# A minibinder against the DNA-binding protein HU

A phenylalanine on one strand of HU, a bacterial DNA-binding protein, lay under the first helix of a 63-residue minibinder. Other hydrophobic side chains surrounded it, and charged residues lined the rim of the site. None of the binders described here was made or assayed; all structures and binding effects are predictions.

Target sequence: MANKQDLIAEVAAKTGLTKKDSEKAVNAFGEVVTEFLAKGEKVQLIGFGTFETRERAAREGRNPQTGEAIKIAATVVPAFKAGKALKDAVK

Starting binder: SEEESRIFREVFAMLFIALAALTGDEKGKEAYRALKRASAGDDDDDDTIYLDDEFMDVFERLS

Co-folded model of the target and the binder:
Amino acid sequence: MANKQDLIAEVAAKTGLTKKDSEKAVNAFGEVVTEFLAKGEKVQLIGFGTFETRERAAREGRNPQTGEAIKIAATVVPAFKAGKALKDAVK
Amino acid sequence: SEEESRIFREVFAMLFIALAALTGDEKGKEAYRALKRASAGDDDDDDTIYLDDEFMDVFERLS
């Protein structure tokens, strides 16, 4: 599985940028997506998927240490909605 | 902030799993399905993965 350093190397190869500049761009991409999500705004990557915030309904979970059932209140969380290509790839 | 730092890590974890799945890596596909199962709860939404504390717990167990 590719990691962050592999991604940076491929970005540098495709753009002709240095690895240092490519690393800055990759990190900035993650930071910008994070900032939009913190504001409650969607980031749509056409052909890939959408990062968004979603209201998640109250649900029952389990304490992984004890196995005890716990109630999890409704909350707003970051989410990723897969695009068609990704959904097809994992079928 | 710590919340923003966690979101940053979650975004990259999701990106790497999605890229691995799109490129045909079977471990990436399995990771994606495991994360989707963890998010599938009560919502009946087939294509949404929640990027919460449980997401990172599952991701770290798979890595």

Each mutant was built on the running best, initially the starting binder, and compared with it. Substitutions were always in the binder, and target residues are marked as HU's.

## The first helix and HU's amino-terminal region

The first mutant had leucine in place of Phe16 and lysine in place of both Ala38 and Glu54. Phe16 had packed against HU's Asn3, Lys4 and Leu7, Ala38 had grazed HU's Arg56, and Glu54 had formed a salt bridge with HU's Arg59. Predicted affinity stayed at about baseline, and the starting binder was retained. Leu16 touched only HU's Asn3, and neither lysine made a steady contact, suggesting that the lost bridge was dispensable.

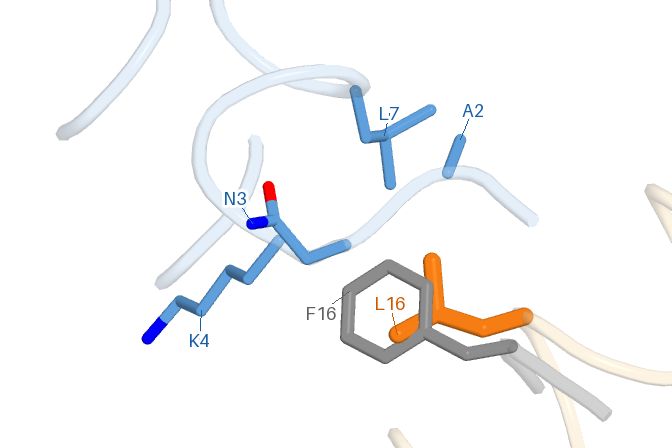
Leucine in place of Phe16 near HU's Asn3, Lys4 and Leu7, with the old side chain gray, the new one orange and target residues blue. Each close-up shows one of several predicted models, with close polar atoms joined by dashes; a bond that most other predictions lack is treated as absent in the text.

Next came leucine in place of Phe12, glutamate in place of Asp42 and arginine in place of Tyr50. Phe12 had rested on HU's Val26 and Gly30, Asp42 had brushed HU's Arg59, and Tyr50 had covered HU's Arg56, Val77 and Ala79. The modelled grip was little changed, and the substitutions were dropped. Leu12 kept its partners and added HU's Lys4, while Glu42 held no steady contact. Arg50 still touched HU's Val77 but brought a like charge near HU's Arg56, so gains and losses may have cancelled.

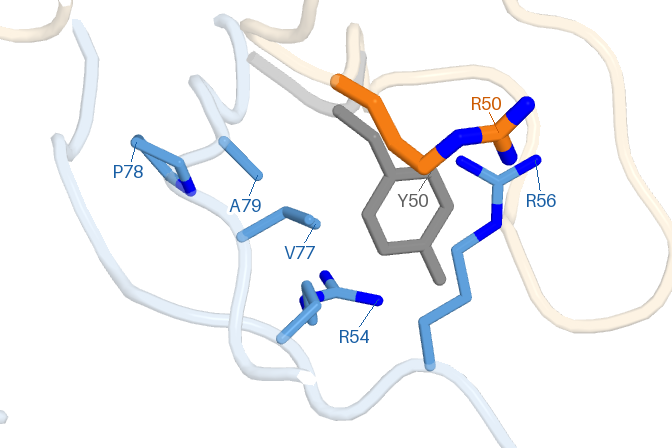
Arginine in place of Tyr50 near HU's Arg56, Val77 and Ala79.

Leucine in place of Phe12 was then combined with asparagine in place of Met14 and glutamate in place of Asp43. Met14 had lain against HU's Phe51 and Phe80, whereas Asp43 had only skimmed HU's Ala57. This binder was predicted to grip far worse and was discarded. It could not be placed reliably on the target. Since Leu12 had just been tolerated, suspicion fell on the polar asparagine facing two aromatic rings, although it was never tried alone.

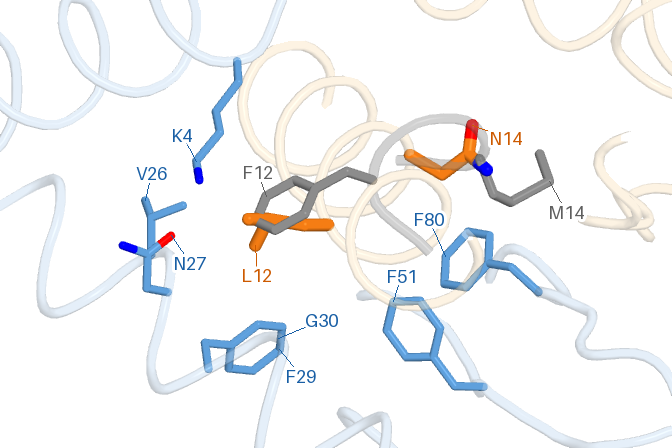
Leucine in place of Phe12 and asparagine in place of Met14, with HU's Val26, Gly30, Phe51 and Phe80.

Another mutant carried glutamine in place of Phe8, which had packed on HU's Gly30 and Glu31, and again leucine in place of Phe16, beside HU's first helix. It showed a predicted gain in affinity and became the running best. Both new residues kept the old partners, and Phe12 also reached HU's Lys4. An amide may suit a neighboring glutamate better than a phenyl ring does, but the contacts did not single out either substitution.

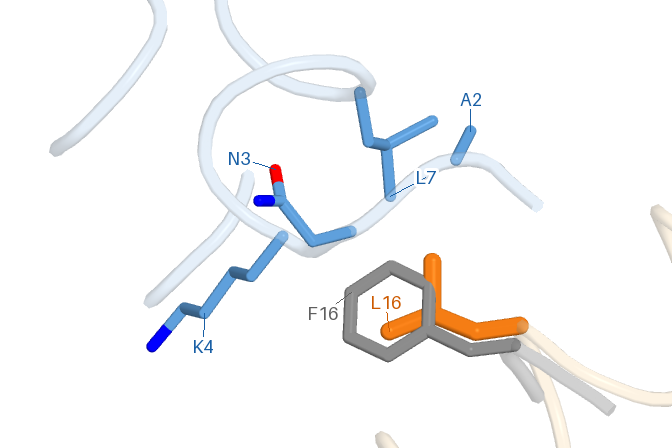
Leucine in place of Phe16 beside HU's Ala2, Asn3, Lys4 and Leu7.

The same helix next received alanine in place of Gln8 and aspartate in place of both Phe12 and Leu16. Between them, these residues had covered HU's Asn3, Lys4, Leu7, Val26, Gly30 and Glu31. Predicted affinity fell, and the mutant was set aside. Ala8 touched only HU's Thr34, and both aspartates merely grazed HU's Lys4. They were probably too short to pair with it or to replace the lost packing.

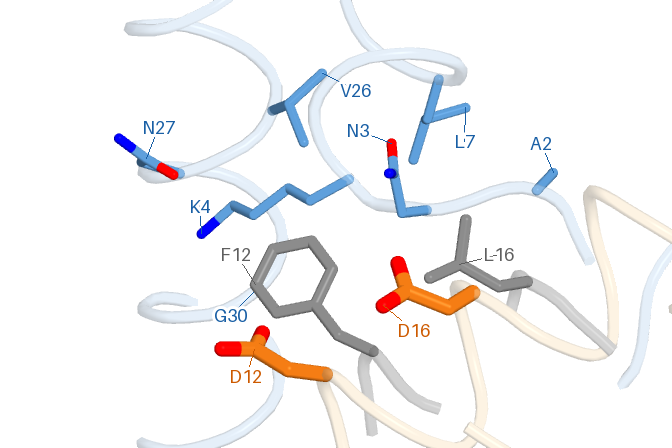
Aspartate in place of Leu16 and Phe12, near HU's Lys4, Leu7, Val26 and Gly30.

The binder was then altered by lysine in place of Gln8, phenylalanine in place of Leu16 and tyrosine in place of Arg33. The first two had packed along HU's helices, and Arg33 had hydrogen-bonded to the backbone of HU's Val90 and Lys91. The modelled grip loosened, so nothing was kept. Lys8 formed a salt bridge with HU's Glu31, but Phe16 touched only HU's Ala2, and Tyr33 bonded only to HU's Val90. Binder contacts with HU's Met1 also lapsed, and these losses apparently outweighed the new bridge.

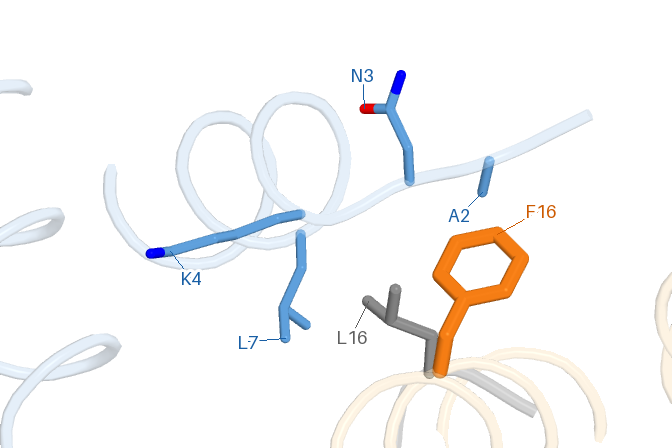
Phenylalanine in place of Leu16 near HU's Ala2, Asn3, Lys4 and Leu7.

## The strands and the hydrophobic center

A single substitution put tryptophan in place of Thr48, a strand residue that had packed on HU's Arg54. The mutant was predicted to grip about as well as the running best and was not adopted. The indole spread across HU's Glu52, Arg54, Ala79, Phe80 and Lys81. However, Asp45 lost its salt bridge to HU's Arg54, and Asp47 its backbone hydrogen bond to HU's Ala82, which probably offset the extra packing.

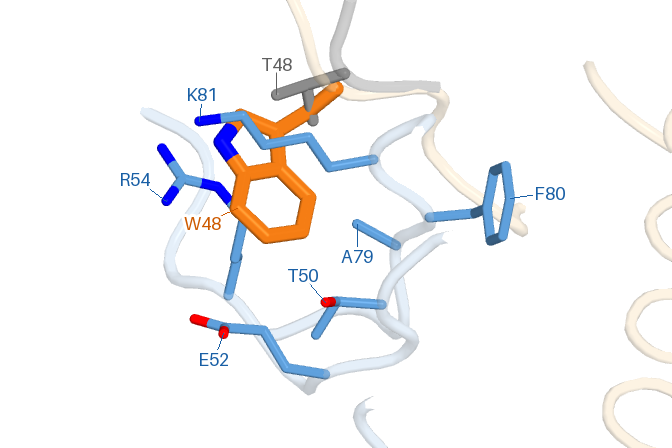
Tryptophan in place of Thr48 among HU's Glu52, Arg54, Ala79, Phe80 and Lys81.

The following mutant had aspartate in place of Glu4, which had touched HU's Thr34, and glutamine in place of Ala18, which had sat against HU's Phe48 and Leu86. It showed a loss in predicted affinity and was dropped. Asp4 kept its contact, while Gln18 reached HU's Phe80 and hydrogen-bonded to the backbone of HU's Phe48. That bond may not have repaid the cost of burying a larger, polar side chain among hydrophobic ones.

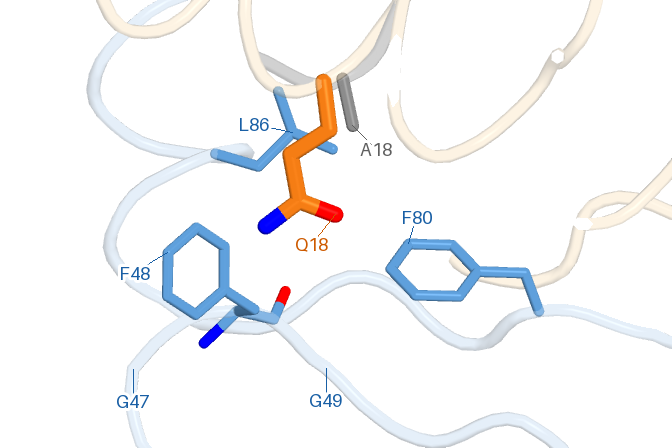
Glutamine in place of Ala18 beside HU's Phe48, Phe80 and Leu86.

## The rim of the site

Glutamate in place of Phe12 was tried with arginine in place of Thr23 and glutamine in place of Ser63. Only Phe12 had made steady contacts, with HU's Lys4, Val26 and Gly30. Predicted affinity rose, and all three were carried forward. Glu12 formed a salt bridge with HU's Lys4, Arg23 formed one with HU's Glu10, and Gln63 stayed clear of the target. Either bridge could have contributed, with glutamate's extra methylene perhaps supplying the reach that aspartate had lacked.

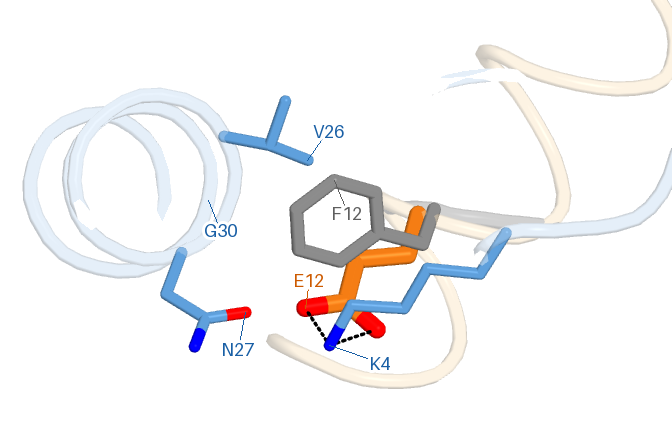
Glutamate in place of Phe12 near HU's Lys4, Val26 and Gly30.

The binder next received alanine in place of Gln8, methionine in place of Tyr32 and phenylalanine in place of Tyr50. Gln8 had touched HU's Gly30, Glu31 and Thr34; Tyr32, HU's Ala82, Leu86 and Val90; and Tyr50, HU's Arg54, Arg56, Val77 and Ala79. The modelled grip weakened, and the running best stood. Ala8 retained only a backbone hydrogen bond to HU's Thr34, Met32 lost HU's Ala82, and Phe50 lost HU's Ala79. Thinner packing was a plausible cause, though no single position could be blamed.

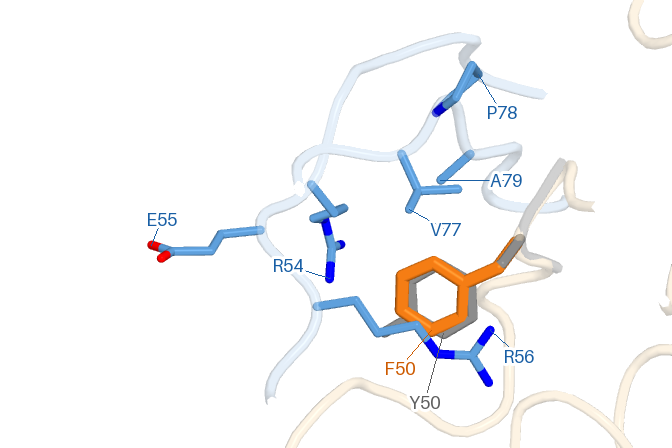
Phenylalanine in place of Tyr50 near HU's Arg54, Arg56, Val77 and Ala79.

Glutamate in place of Gln8 was then combined with valine in place of both Ile17 and Thr48. Gln8 had lain along HU's second helix, Ile17 had touched HU's Met1, and Thr48 had packed on and hydrogen-bonded to HU's Arg54. This binder was predicted to grip better and became the running best. Glu8 and Val17 kept the old partners, while Val48 packed on HU's Arg54 and Lys81. Valine favors strands and may have helped, but the contacts explained the gain poorly, since Glu8 brought a like charge near HU's Glu31.

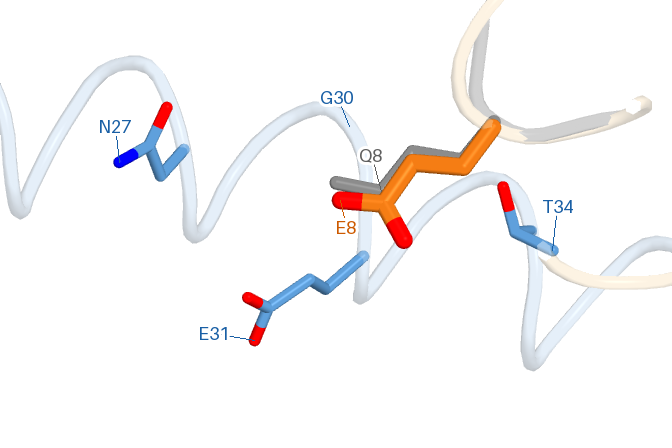
Glutamate in place of Gln8 beside HU's Gly30, Glu31 and Thr34.

Leucine in place of Tyr50 was tried alone, removing a ring that had rested on HU's Arg56 and Val77. Predicted affinity was roughly at parity with the running best, and tyrosine was retained. Leu50 touched only HU's Val77, so the ring's contact with the arginine appeared inessential.

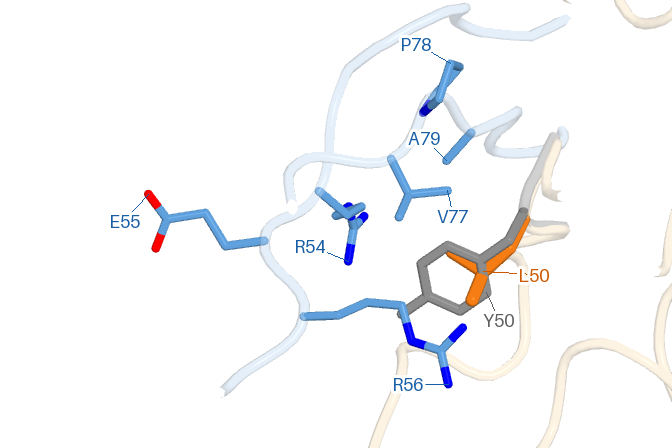
Leucine in place of Tyr50 near HU's Arg56 and Val77.

## The helices and HU's terminal residues

In the binder's second helix, isoleucine was put in place of Ala31, which had made no steady target contact. Predicted affinity increased, and the substitution was kept. Ile31 packed on HU's Met1, as did Asp25, and Lys29 regained a hydrogen bond to the backbone of HU's Ala89. Here the gain belonged to one substitution, probably because the larger hydrophobic side chain reached a methionine that alanine could not.

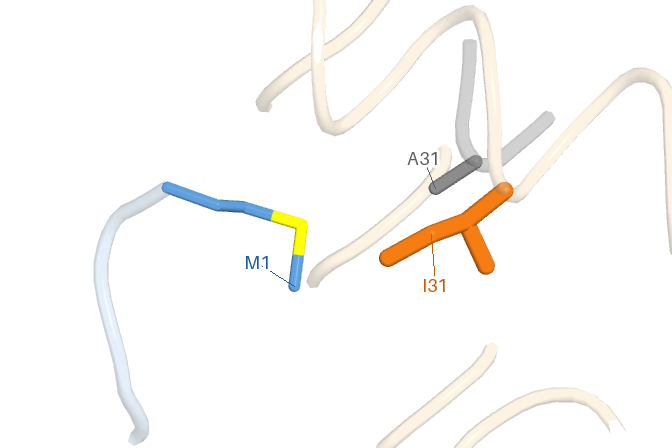
Isoleucine in place of Ala31 beside HU's Met1.

Another mutant had methionine in place of Val11, glutamate in place of Asp47 and histidine in place of Tyr50. Val11 had packed on HU's Val33 and Phe51, and Tyr50 on HU's Arg56, Val77 and Ala79. Asp47 had engaged HU's Lys81, Ala82 and Lys87. The modelled grip slackened, and the mutant was dropped. Met11 added HU's Gly30, but Glu47 kept only HU's Lys87 and His50 only HU's Val77. Asp52 also lost its salt bridge to HU's Arg56, suggesting a disturbance along the binder's strand.

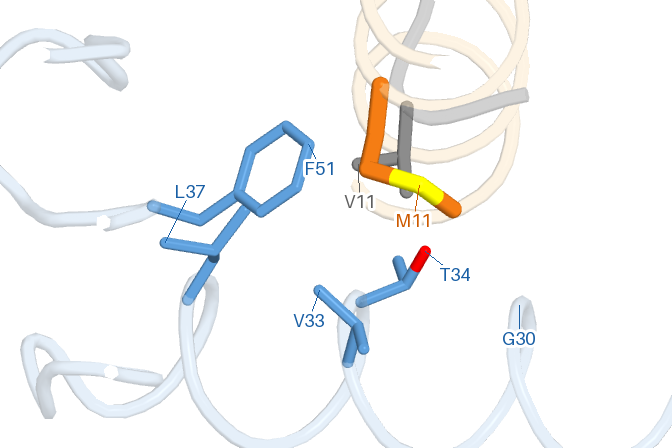
Methionine in place of Val11 near HU's Gly30, Val33 and Phe51.

Glutamine in place of Glu12 was tried with leucine in place of both Met14 and Ile31. Glu12 had paired with HU's Lys4, Met14 had packed on HU's Phe51 and Phe80, and Ile31 on HU's Met1. This binder was predicted to grip worse and was not kept. Both leucines preserved their partners, whereas Gln12 only brushed the target. The lost salt bridge was a likely contributor, although altered leucine packing could not be excluded.

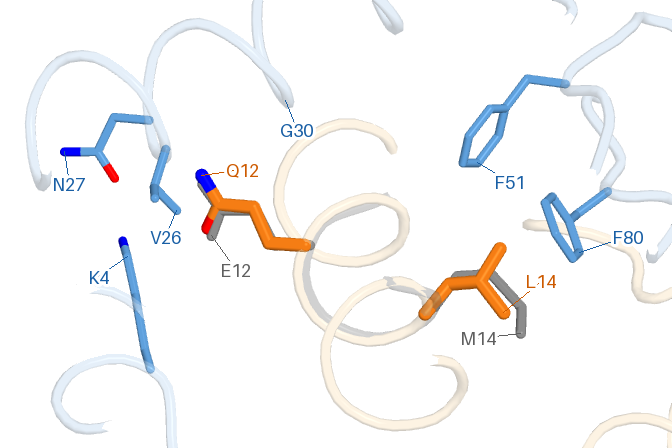
Glutamine in place of Glu12 and leucine in place of Met14, with HU's Lys4, Phe51 and Phe80.

A further mutant carried tryptophan in place of Leu16, which had touched HU's Asn3, Lys4 and Leu7, and tyrosine in place of Lys29, which had bonded to the backbone of HU's Ala89. It showed a large loss in predicted affinity and was discarded. Tyr29 kept that bond and added packing on HU's Val90. Trp16 missed HU's Lys4, and Val17, Ala20 and Asp25 all lost HU's Met1. The indole may have displaced HU's amino terminus, though its effect was not separated from the tyrosine's.

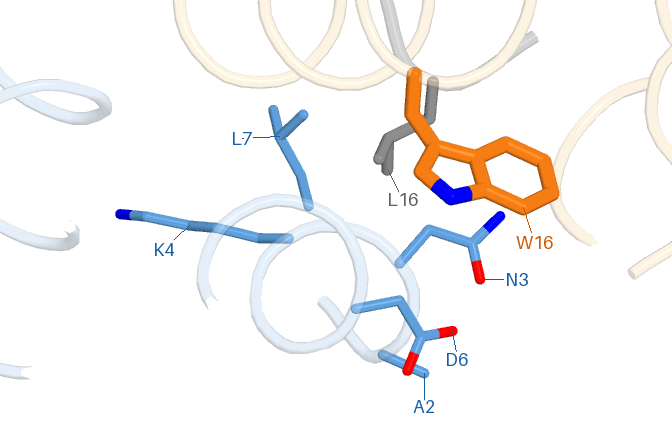
Tryptophan in place of Leu16 near HU's Asn3, Lys4 and Leu7.

## The whole interface

The best design was the mutant that introduced Ile31. It also carried Glu8, Glu12, Leu16, Val17, Arg23, Val48 and Gln63, and was predicted to bind far better than the starting binder, in a confidently modelled complex.

Final binder: SEEESRIEREVEAMLLVALAALRGDEKGKEIYRALKRASAGDDDDDDVIYLDDEFMDVFERLQ

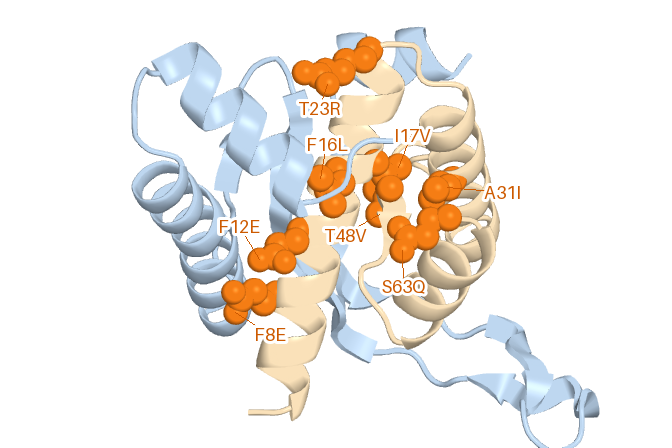
The final complex, with the target pale blue, the binder pale orange and side chains that differ from the start as orange spheres.

The predictions favored a hydrophobic center, with binder residues Val11, Met14, Leu15, Ala18 and Leu22 covering HU's Phe48, Phe51 and their neighbors. Binder residues Asp47, Ile49 and Leu51 supplied backbone hydrogen bonds to HU's Ala82, Phe80 and Pro78. Near HU's amino terminus, the favored binder had a medium-sized aliphatic residue at 16 and isoleucine at 31, against HU's Met1. At the rim it had charged side chains long enough to pair: glutamate at 12 for HU's Lys4 and arginine at 23 for HU's Glu10. Binder positions 48 and 50 accepted some variety.

The features to avoid, all inferred from mutants with several substitutions, were polar residues at binder positions 14 and 18, aspartate at 12 and 16, tryptophan at 16 and alanine at 8. Added contacts were not enough in themselves, and the predictions favored those that left the backbone pairing and the hold on HU's Met1 intact.